# A nanobody against a DUF402 protein

The target is a DUF402 domain-containing protein from Exiguobacterium.

Target sequence: MIKKRYADRRDWRRITQRHYVHEQVENEVFNGHVTLLQLIEVTSPLDVRYGDEIVRIADAGYVWVQQFPIDAHHAVTSMYDAAGQLVQTYIDICLRTGLEDGRVYWEDLFLDLIALPSGQVVSRCG

Starting nanobody, numbered sequentially along the chain: QVQLQESGGGLVQAGGSLRLSCTYSGQTSYINAFGWFRQAPGKERETVATIDAIDGTLQYADAVKGRFTISRDNAKDTVYLEMNSLKPEDTAVYYCASIQSSPNDDEQANWGQGTQVTVSS

Modelled complex:
Amino acid sequence: MIKKRYADRRDWRRITQRHYVHEQVENEVFNGHVTLLQLIEVTSPLDVRYGDEIVRIADAGYVWVQQFPIDAHHAVTSMYDAAGQLVQTYIDICLRTGLEDGRVYWEDLFLDLIALPSGQVVSRCG
Amino acid sequence: QVQLQESGGGLVQAGGSLRLSCTYSGQTSYINAFGWFRQAPGKERETVATIDAIDGTLQYADAVKGRFTISRDNAKDTVYLEMNSLKPEDTAVYYCASIQSSPNDDEQANWGQGTQVTVSS
């Protein structure tokens, strides 16, 4: 099963005010798309559970930095709280990433890796 | 994405009991909650009971408190609604639903097809 997703997260009703920036980057260490999504206002916080650990991934002031390397089969989202602390790194396995009508997208294969600040790595299917 | 299948409905006399089952499958990662809902003819769908998939917290509608019990068996991928002391006003189509959220998806609900419960006087 494959789902096309867009980096601007326009379909997220929780996010009521946002700042979104997209930059195409090419240098010696990275070639691809980088987006920044600042969650200025949300209707309610979003918590996700990984085993015994509950992680808040969205609230007012949070920032998601999303990376889409060219010709890769993964996308990386680093999620920061309002104080600028990393709360998790989320890795999507995808069929492809790209640009469609100016919008950065990826085709999600529903296989995910999550890295927590504790050093714990969690895998999820679906 | 998440598939939900209800069973256990039927015709029962007032004061009787039924147990509804909801088997879930598919992409079940990030399920935050399950619930039972019901819809009587000509009425809006209403919440009956919910179970938080993270901490197990239960919620019940006032009309069913003390009579209905929601539970979950993770080993069987099944959520139950045990209905006791049934009343004619409990007559409805009962639906199972799952609520999920993830780093990629804001909140989503998935619904079963429903199972009819009819309580005769």
């Amino acid at each position: 099963m494959i789902k096309k997703r867009y980096a601007d997260r326009r379909d997220w009703r929780r996010i009521t005010q946002r700042h979104y920036v997209h930059e195409q980057v090419e240098n010696e260490v990275f070639n691809g798309h980088v987006t920044l999504l600042q969650l200025i206002e949300v209707t309610s916080p979003l918590d996700v559970r990984y085993g015994d650990e509950i992680v808040r991934i969205a609230d007012a002031g949070y920032v998601w930095v999303q990376q889409f390397p060219i010709d890769a089969h993964h996308a990386v989202t680093s999620m920061y709280d309002a104080a600028g602390q990393l709360v998790q790194t989320y890795i999507d396995i995808c069929l492809r990433t790209g640009l469609e009508d100016g919008r950065v997208y990826w085709e999600d294969l529903f296989l995910d890796l999550i890295a927590l600040p504790s050093g714990q790595v969690v895998s999820r299917c679906g | 994405q998440v598939q939900l299948q209800e069973s256990g409905g039927g015709l029962v006399q007032a004061g009787g009991s039924l147990r509804l089952s909801c088997t879930y499958s598919g992409q079940t990662s990030y399920i935050n909650a399950f619930g039972w809902f019901r819809q009587a003819p000509g009425k809006e769908r209403e919440t009956v009971a919910t179970i938080d998939a993270i901490d197990g917290t239960l919620q019940y509608a006032d009309a069913v408190k003390g009579r209905f019990t929601i539970s979950r068996d993770n080993a069987k991928d099944t959520v139950y609604l045990e209905m006791n002391s049934l009343k004619p006003e409990d007559t409805a189509v009962y639906y199972c639903a799952s609520i999920q959220s993830s780093p990629n998806d804001d909140e989503q609900a998935n619904w079963g097809q429903g199972t009819q419960v009819t309580v005769s006087s």

All structures and binding outcomes here are computer predictions, not measurements.

## Around target L46 and R124

Round 1 made two changes to the nanobody, Y30→A in CDR1 and S102→L in CDR3. Y30 lay against target V48 and R124, while S102 only grazed target W12, L46 and I57. The pair ranked far lower than the start, and no reliable binding arrangement emerged. Removing the aromatic ring may have cost support, or leucine may have crowded a tight spot.

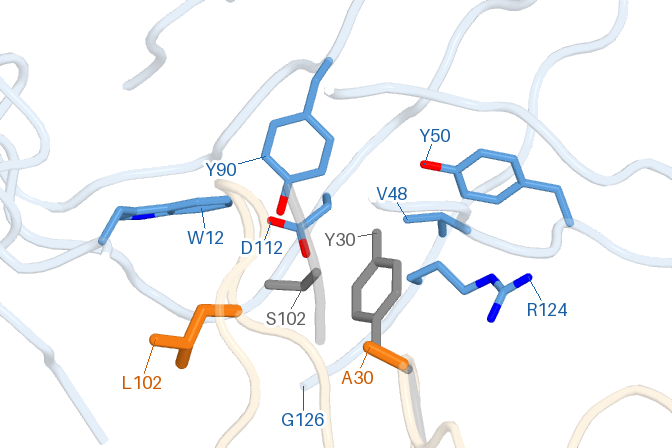
Y30→A and S102→L overlaid on the earlier pose near target W12, V48, Y90 and R124, with old side chains gray, new ones orange and target residues blue. Only one of the repeated predictions is pictured each time, with dashes for its possible hydrogen bonds; the text follows the consensus of the predictions, so the two can differ.

Round 2 tried S101→P in CDR3, where the serine lightly brushed target R14 and L46. The modelled interaction got much stronger, and this became the running best. P101 rested against target L46, and its backbone hydrogen-bonded to target R124. CDR1 also settled differently: S29, Y30 and N32 gained hydrogen bonds to the target backbone at G51, S123 and D47, although Q27 left target F110 and G126. Proline restricts the backbone, so it probably held CDR3 in a shape that suited both loops.

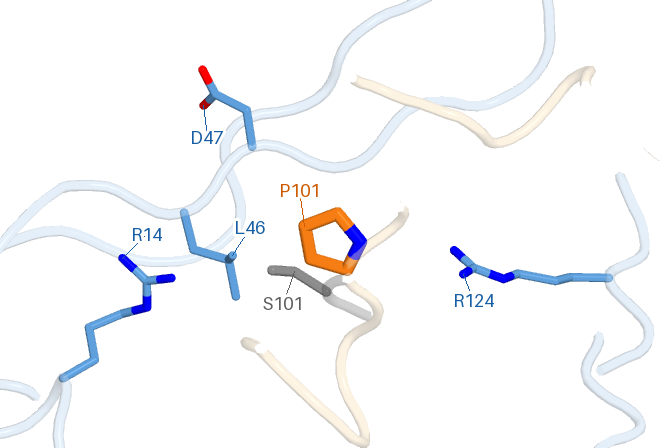
S101→P with target R14, L46, D47 and R124.

Round 3 changed the same position again, P101→A, replacing the ring that met target L46 and whose backbone bonded to target R124. This ranked lower. Alanine still reached L46, but the bond to R124 disappeared, along with the CDR1 bonds gained in round 2. Touching L46 was apparently not enough, which supports the idea that loop shape mattered.

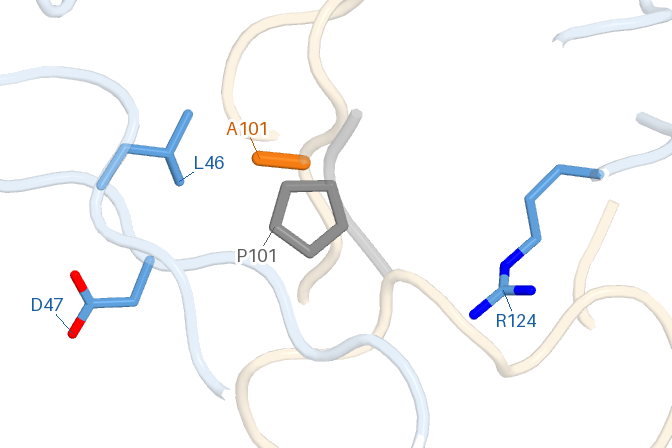
P101→A with target L46, D47 and R124.

## The target's D47 to G51 stretch and its surroundings

Round 4 combined N32→T in CDR1 with I54→R in CDR2. N32 hydrogen-bonded to the backbone of target D47, and the nanobody's I54 lay against target R49 and the target's own I54. The combination was predicted to be very harmful, and the complex could not be placed with confidence. An arginine beside target R49 could have been repelled, and threonine may have been too short to reach D47, but neither change was tested alone.

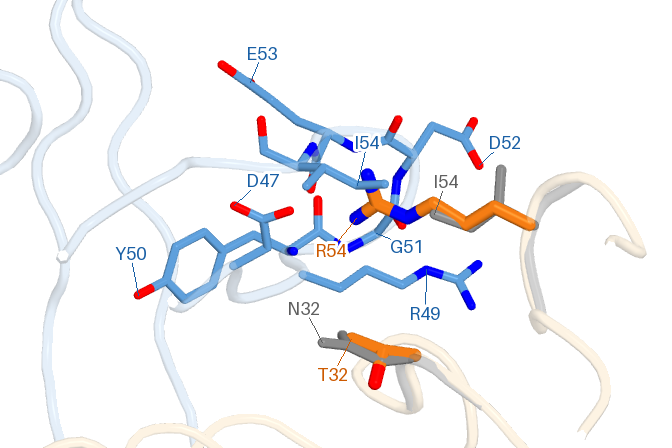
N32→T and I54→R overlaid on the earlier pose beside target D47, R49 and I54.

Round 5 paired A33→E in CDR1 with Q108→F in CDR3. A33 had no consistent contact with the target, while Q108 hydrogen-bonded to the backbone of target G126. The variant ranked far lower and gave no dependable pose. The contacts do not explain this. Position 33 often faces into a nanobody's own structure, where a charge could be disruptive.

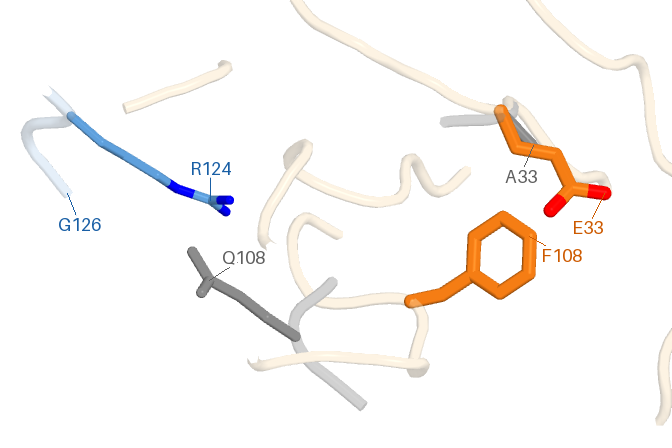
A33→E and Q108→F overlaid on the earlier pose, with target R124 and G126.

In round 6, the changes were I54→W and Q108→Y. The isoleucine met target R49 and I54, and the glutamine bonded to target G126. Together they were predicted to be harmless but no help, so neither was kept. W54 still lay along R49, while Y108 only skimmed target R124 and G126. An aromatic ring could apparently sit at 108, which makes A33→E the likelier problem in round 5.

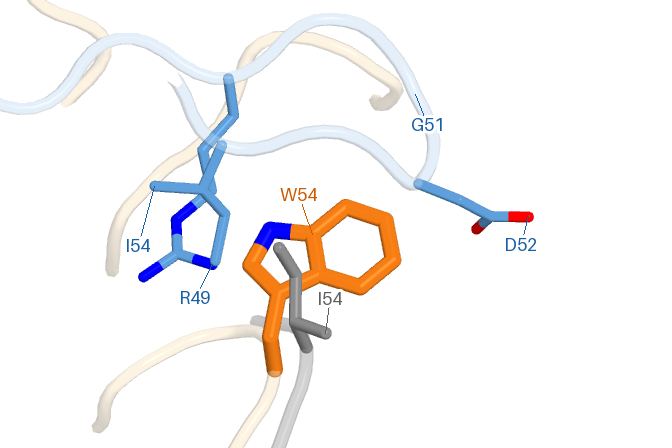
I54→W with target R49, G51, D52 and I54.

Round 7 made Y30→T and N32→R, both in CDR1. Y30 then rested against target Y50, S123 and R124 and bonded to the S123 backbone, while N32 bonded to the backbone of target D47. The modelled interaction was about as strong as before, and the running best stood. T30 kept contact only with R124. R32 preserved the D47 bond and extended along target R49 and I54. Its added reach may have offset the smaller residue at 30, or both positions may simply be tolerant.

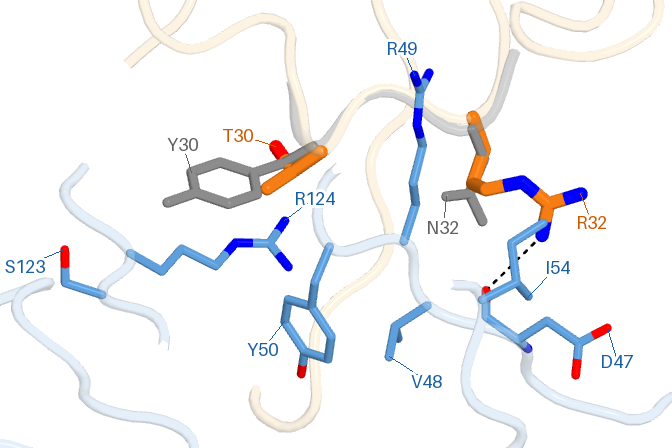
Y30→T and N32→R with target D47, R49, Y50, I54, S123 and R124.

Round 8 trimmed a CDR1 side chain with I31→V. The isoleucine engaged target R49 through a backbone hydrogen bond. The variant ranked level with the running best and was not adopted. Valine made the same bond, as might be expected when the main chain supplies the contact.

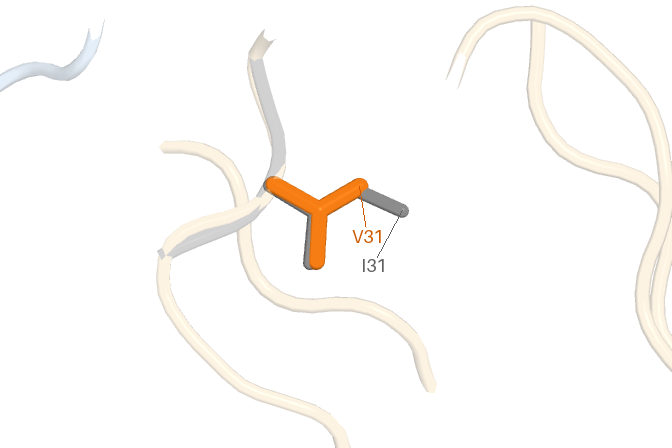
I31→V, with no target residue close enough to be drawn.

Round 9 brought S29→F in CDR1 and D52→N in CDR2. S29 shared a backbone-to-backbone hydrogen bond with target G51, and the nanobody's D52 had no lasting target contact. The pair was predicted to be helpful, and both changes entered the running best. F29 kept the backbone bond and laid its ring against target Y50, G51 and V122, while N52 still made no consistent contact. Covering that largely nonpolar patch is the likelier source of the gain, although removing the charge at 52 could have contributed.

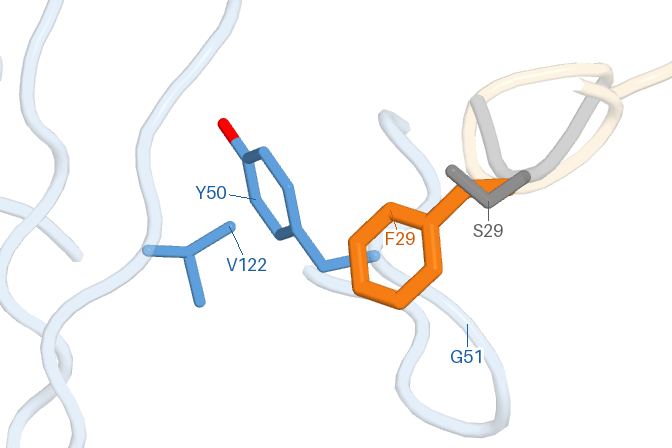
S29→F with target Y50, G51 and V122.

## CDR3 and the target's two ends

Round 10 tested Q108→L alone. The glutamine now hydrogen-bonded to target R124 and the backbone of target G126. The modelled interaction hardly moved, and the change was left behind. Leucine lost those bonds and only brushed both residues, while the nanobody's N104 and D106 rearranged their hydrogen bonds. The glutamine's bonds therefore seemed dispensable, perhaps because water competes for them near the end of the target chain.

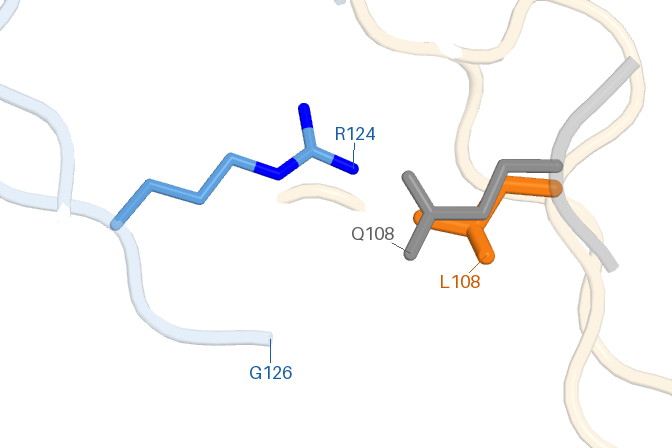
Q108→L with target R124 and G126.

Round 11 coupled Q108→L with E107→R. Besides replacing the glutamine bonded to target R124 and G126, this reversed the charge of a glutamate that formed a salt bridge with target R13. The ranking was again essentially unchanged, and the running best stayed. R107 found no regular partner, and L108 again made only glancing contact. Since the leucine alone had been neutral, the R13 salt bridge appeared to contribute little.

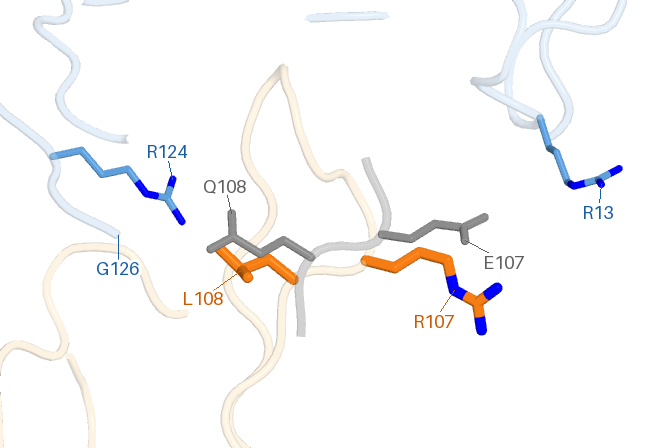
E107→R and Q108→L with target R13, R124 and G126.

Round 12 tried I54→W with D106→M. The nanobody's I54 touched target R49 and I54. D106 nestled against target W12, R14 and L46, holding R14 through a salt bridge and a backbone hydrogen bond. The modelled interaction got much weaker. W54 lay against target R49, D52 and I54, and M106 kept the aspartate's neighbors and added target W64, but both polar links to R14 were gone. Tryptophan at 54 had been tolerated in round 6, so suspicion falls on the loss of aspartate. Extra nonpolar contact apparently could not replace a charge partner for R14.

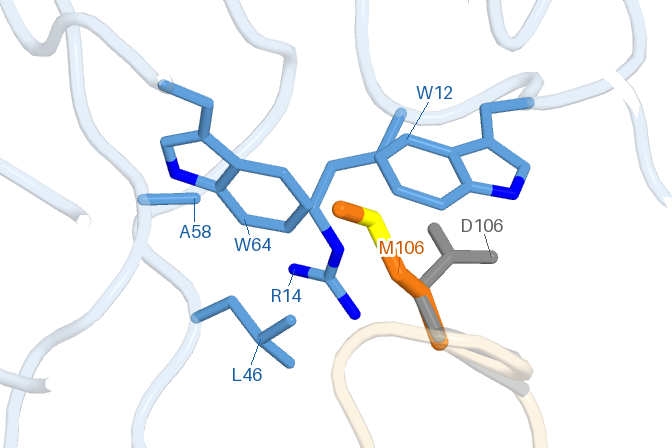
D106→M with target W12, R14, L46 and W64.

Round 13 joined I54→M to P101→T. The isoleucine sat against target R49 and I54, while the proline met target L46 and bonded to target R124. This design ranked far lower. The nanobody shifted on the target, and although M54 reached target D47 and V48 as well, T101 lacked the R124 bond and F29 lost its hold on target G51. The echo of round 3 points to the missing proline, though methionine may share the blame.

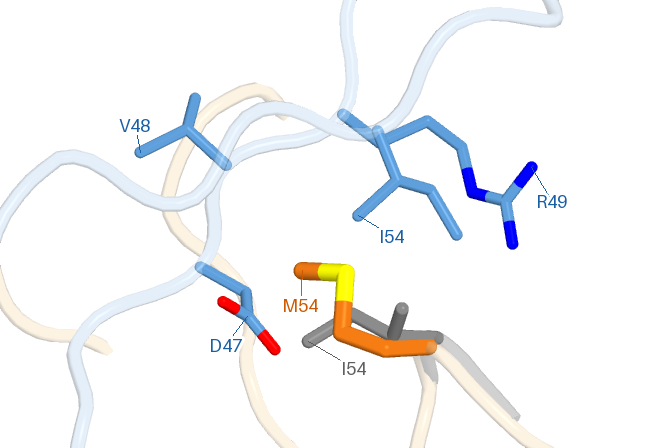
I54→M with target D47, V48, R49 and I54, the old binder overlaid on the new pose.

Round 14 changed two CDR3 residues, P103→W and D106→L. P103 sat among target I57, W64, M79 and Y90, with a backbone hydrogen bond to target R9. D106 lay by target W12 and L46 and paired with target R14. The changes were predicted to be very harmful, leaving no trustworthy model of the complex. Tryptophan was probably too large for the proline's pocket, and leucine could not form the salt bridge. Either might have been enough.

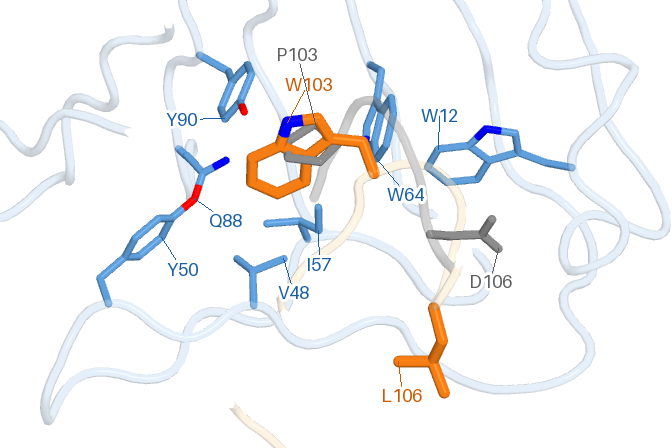
P103→W and D106→L overlaid on the earlier pose near target W12, I57, W64 and Y90.

## Beside target R49 and Y50

Round 15 combined A53→L in CDR2 with E107→R in CDR3. A53 just reached target R49, and E107 had its salt bridge to target R13. The design ranked higher and became the running best, carrying both changes. L53 lay against R49, whose long carbon stem can accommodate a nonpolar neighbor, while R107 had no steady partner. The nanobody's Q1 and Q27 also gained hydrogen bonds to the backbone of target C125. Because E107→R had appeared neutral in round 11, the leucine is the more plausible contributor.

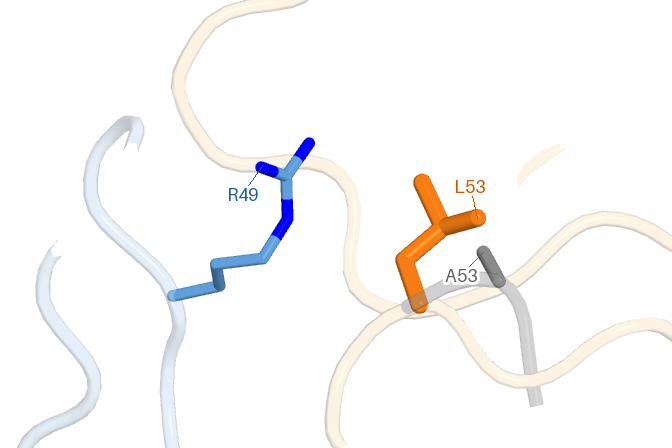
A53→L with target R49.

Round 16 made F29→W and N104→A. F29 covered target Y50, G51 and V122. N104, in CDR3, lay against target R5, bonded to it through the backbone, and also hydrogen-bonded to target R9 and D92. The modelled interaction got weaker, so both changes were dropped. W29 kept the G51 backbone bond and rested on target Y50, V122 and S123. A104 retained the R5 contacts but lost the bonds to R9 and D92. Those missing bonds are a reasonable explanation, though the larger ring may also have fitted less well.

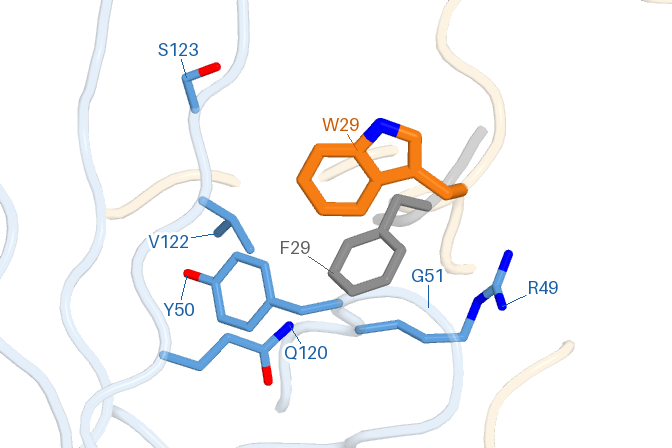
F29→W with target Y50, G51, V122 and S123.

## The whole interface

The best design overall came from round 15. It carried S29→F, D52→N, A53→L, S101→P and E107→R, and ranked far higher than the start, with a confidently predicted interface.

Final nanobody: QVQLQESGGGLVQAGGSLRLSCTYSGQTFYINAFGWFRQAPGKERETVATINLIDGTLQYADAVKGRFTISRDNAKDTVYLEMNSLKPEDTAVYYCASIQPSPNDDRQANWGQGTQVTVSS

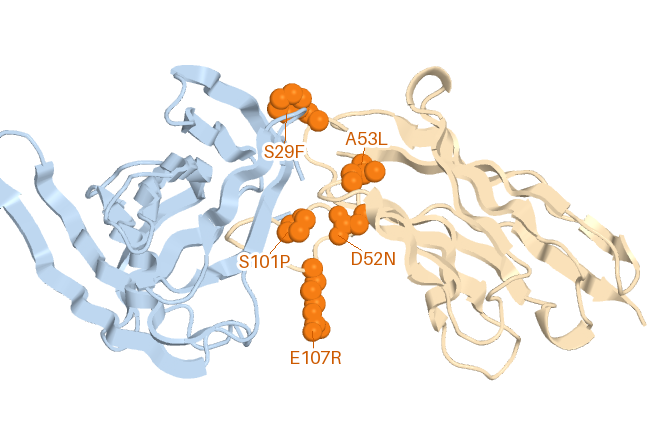
The final complex, with the target pale blue, the nanobody pale orange and side chains that differ from the start as orange spheres.

The predictions favor a CDR3 with proline at 101, beside target L46 and R124, the one gain traced to a single change. With less certainty, they favor a compact proline at 103 in the target pocket of I57, W64, M79 and Y90, a polar asparagine at 104 for target R9 and D92, and an acidic residue at 106 for target R14.

Along the target's D47 to G51 stretch, they favor preserving CDR1's hydrogen bonds involving the backbone, with phenylalanine at 29 over target Y50 and V122 and nonpolar side chains at 53 and 54 against target R49. Nanobody positions 31, 107 and 108 looked forgiving.

The clearest thing to avoid is replacing P101. Designs with a nonpolar residue at 106, a bulky one at 103, arginine at 54 or glutamate at 33 also fared much worse in the predictions, as did the pairing of alanine at 30 with leucine at 102. All of those warnings come from paired changes, so they mark risks whose individual costs remain unknown.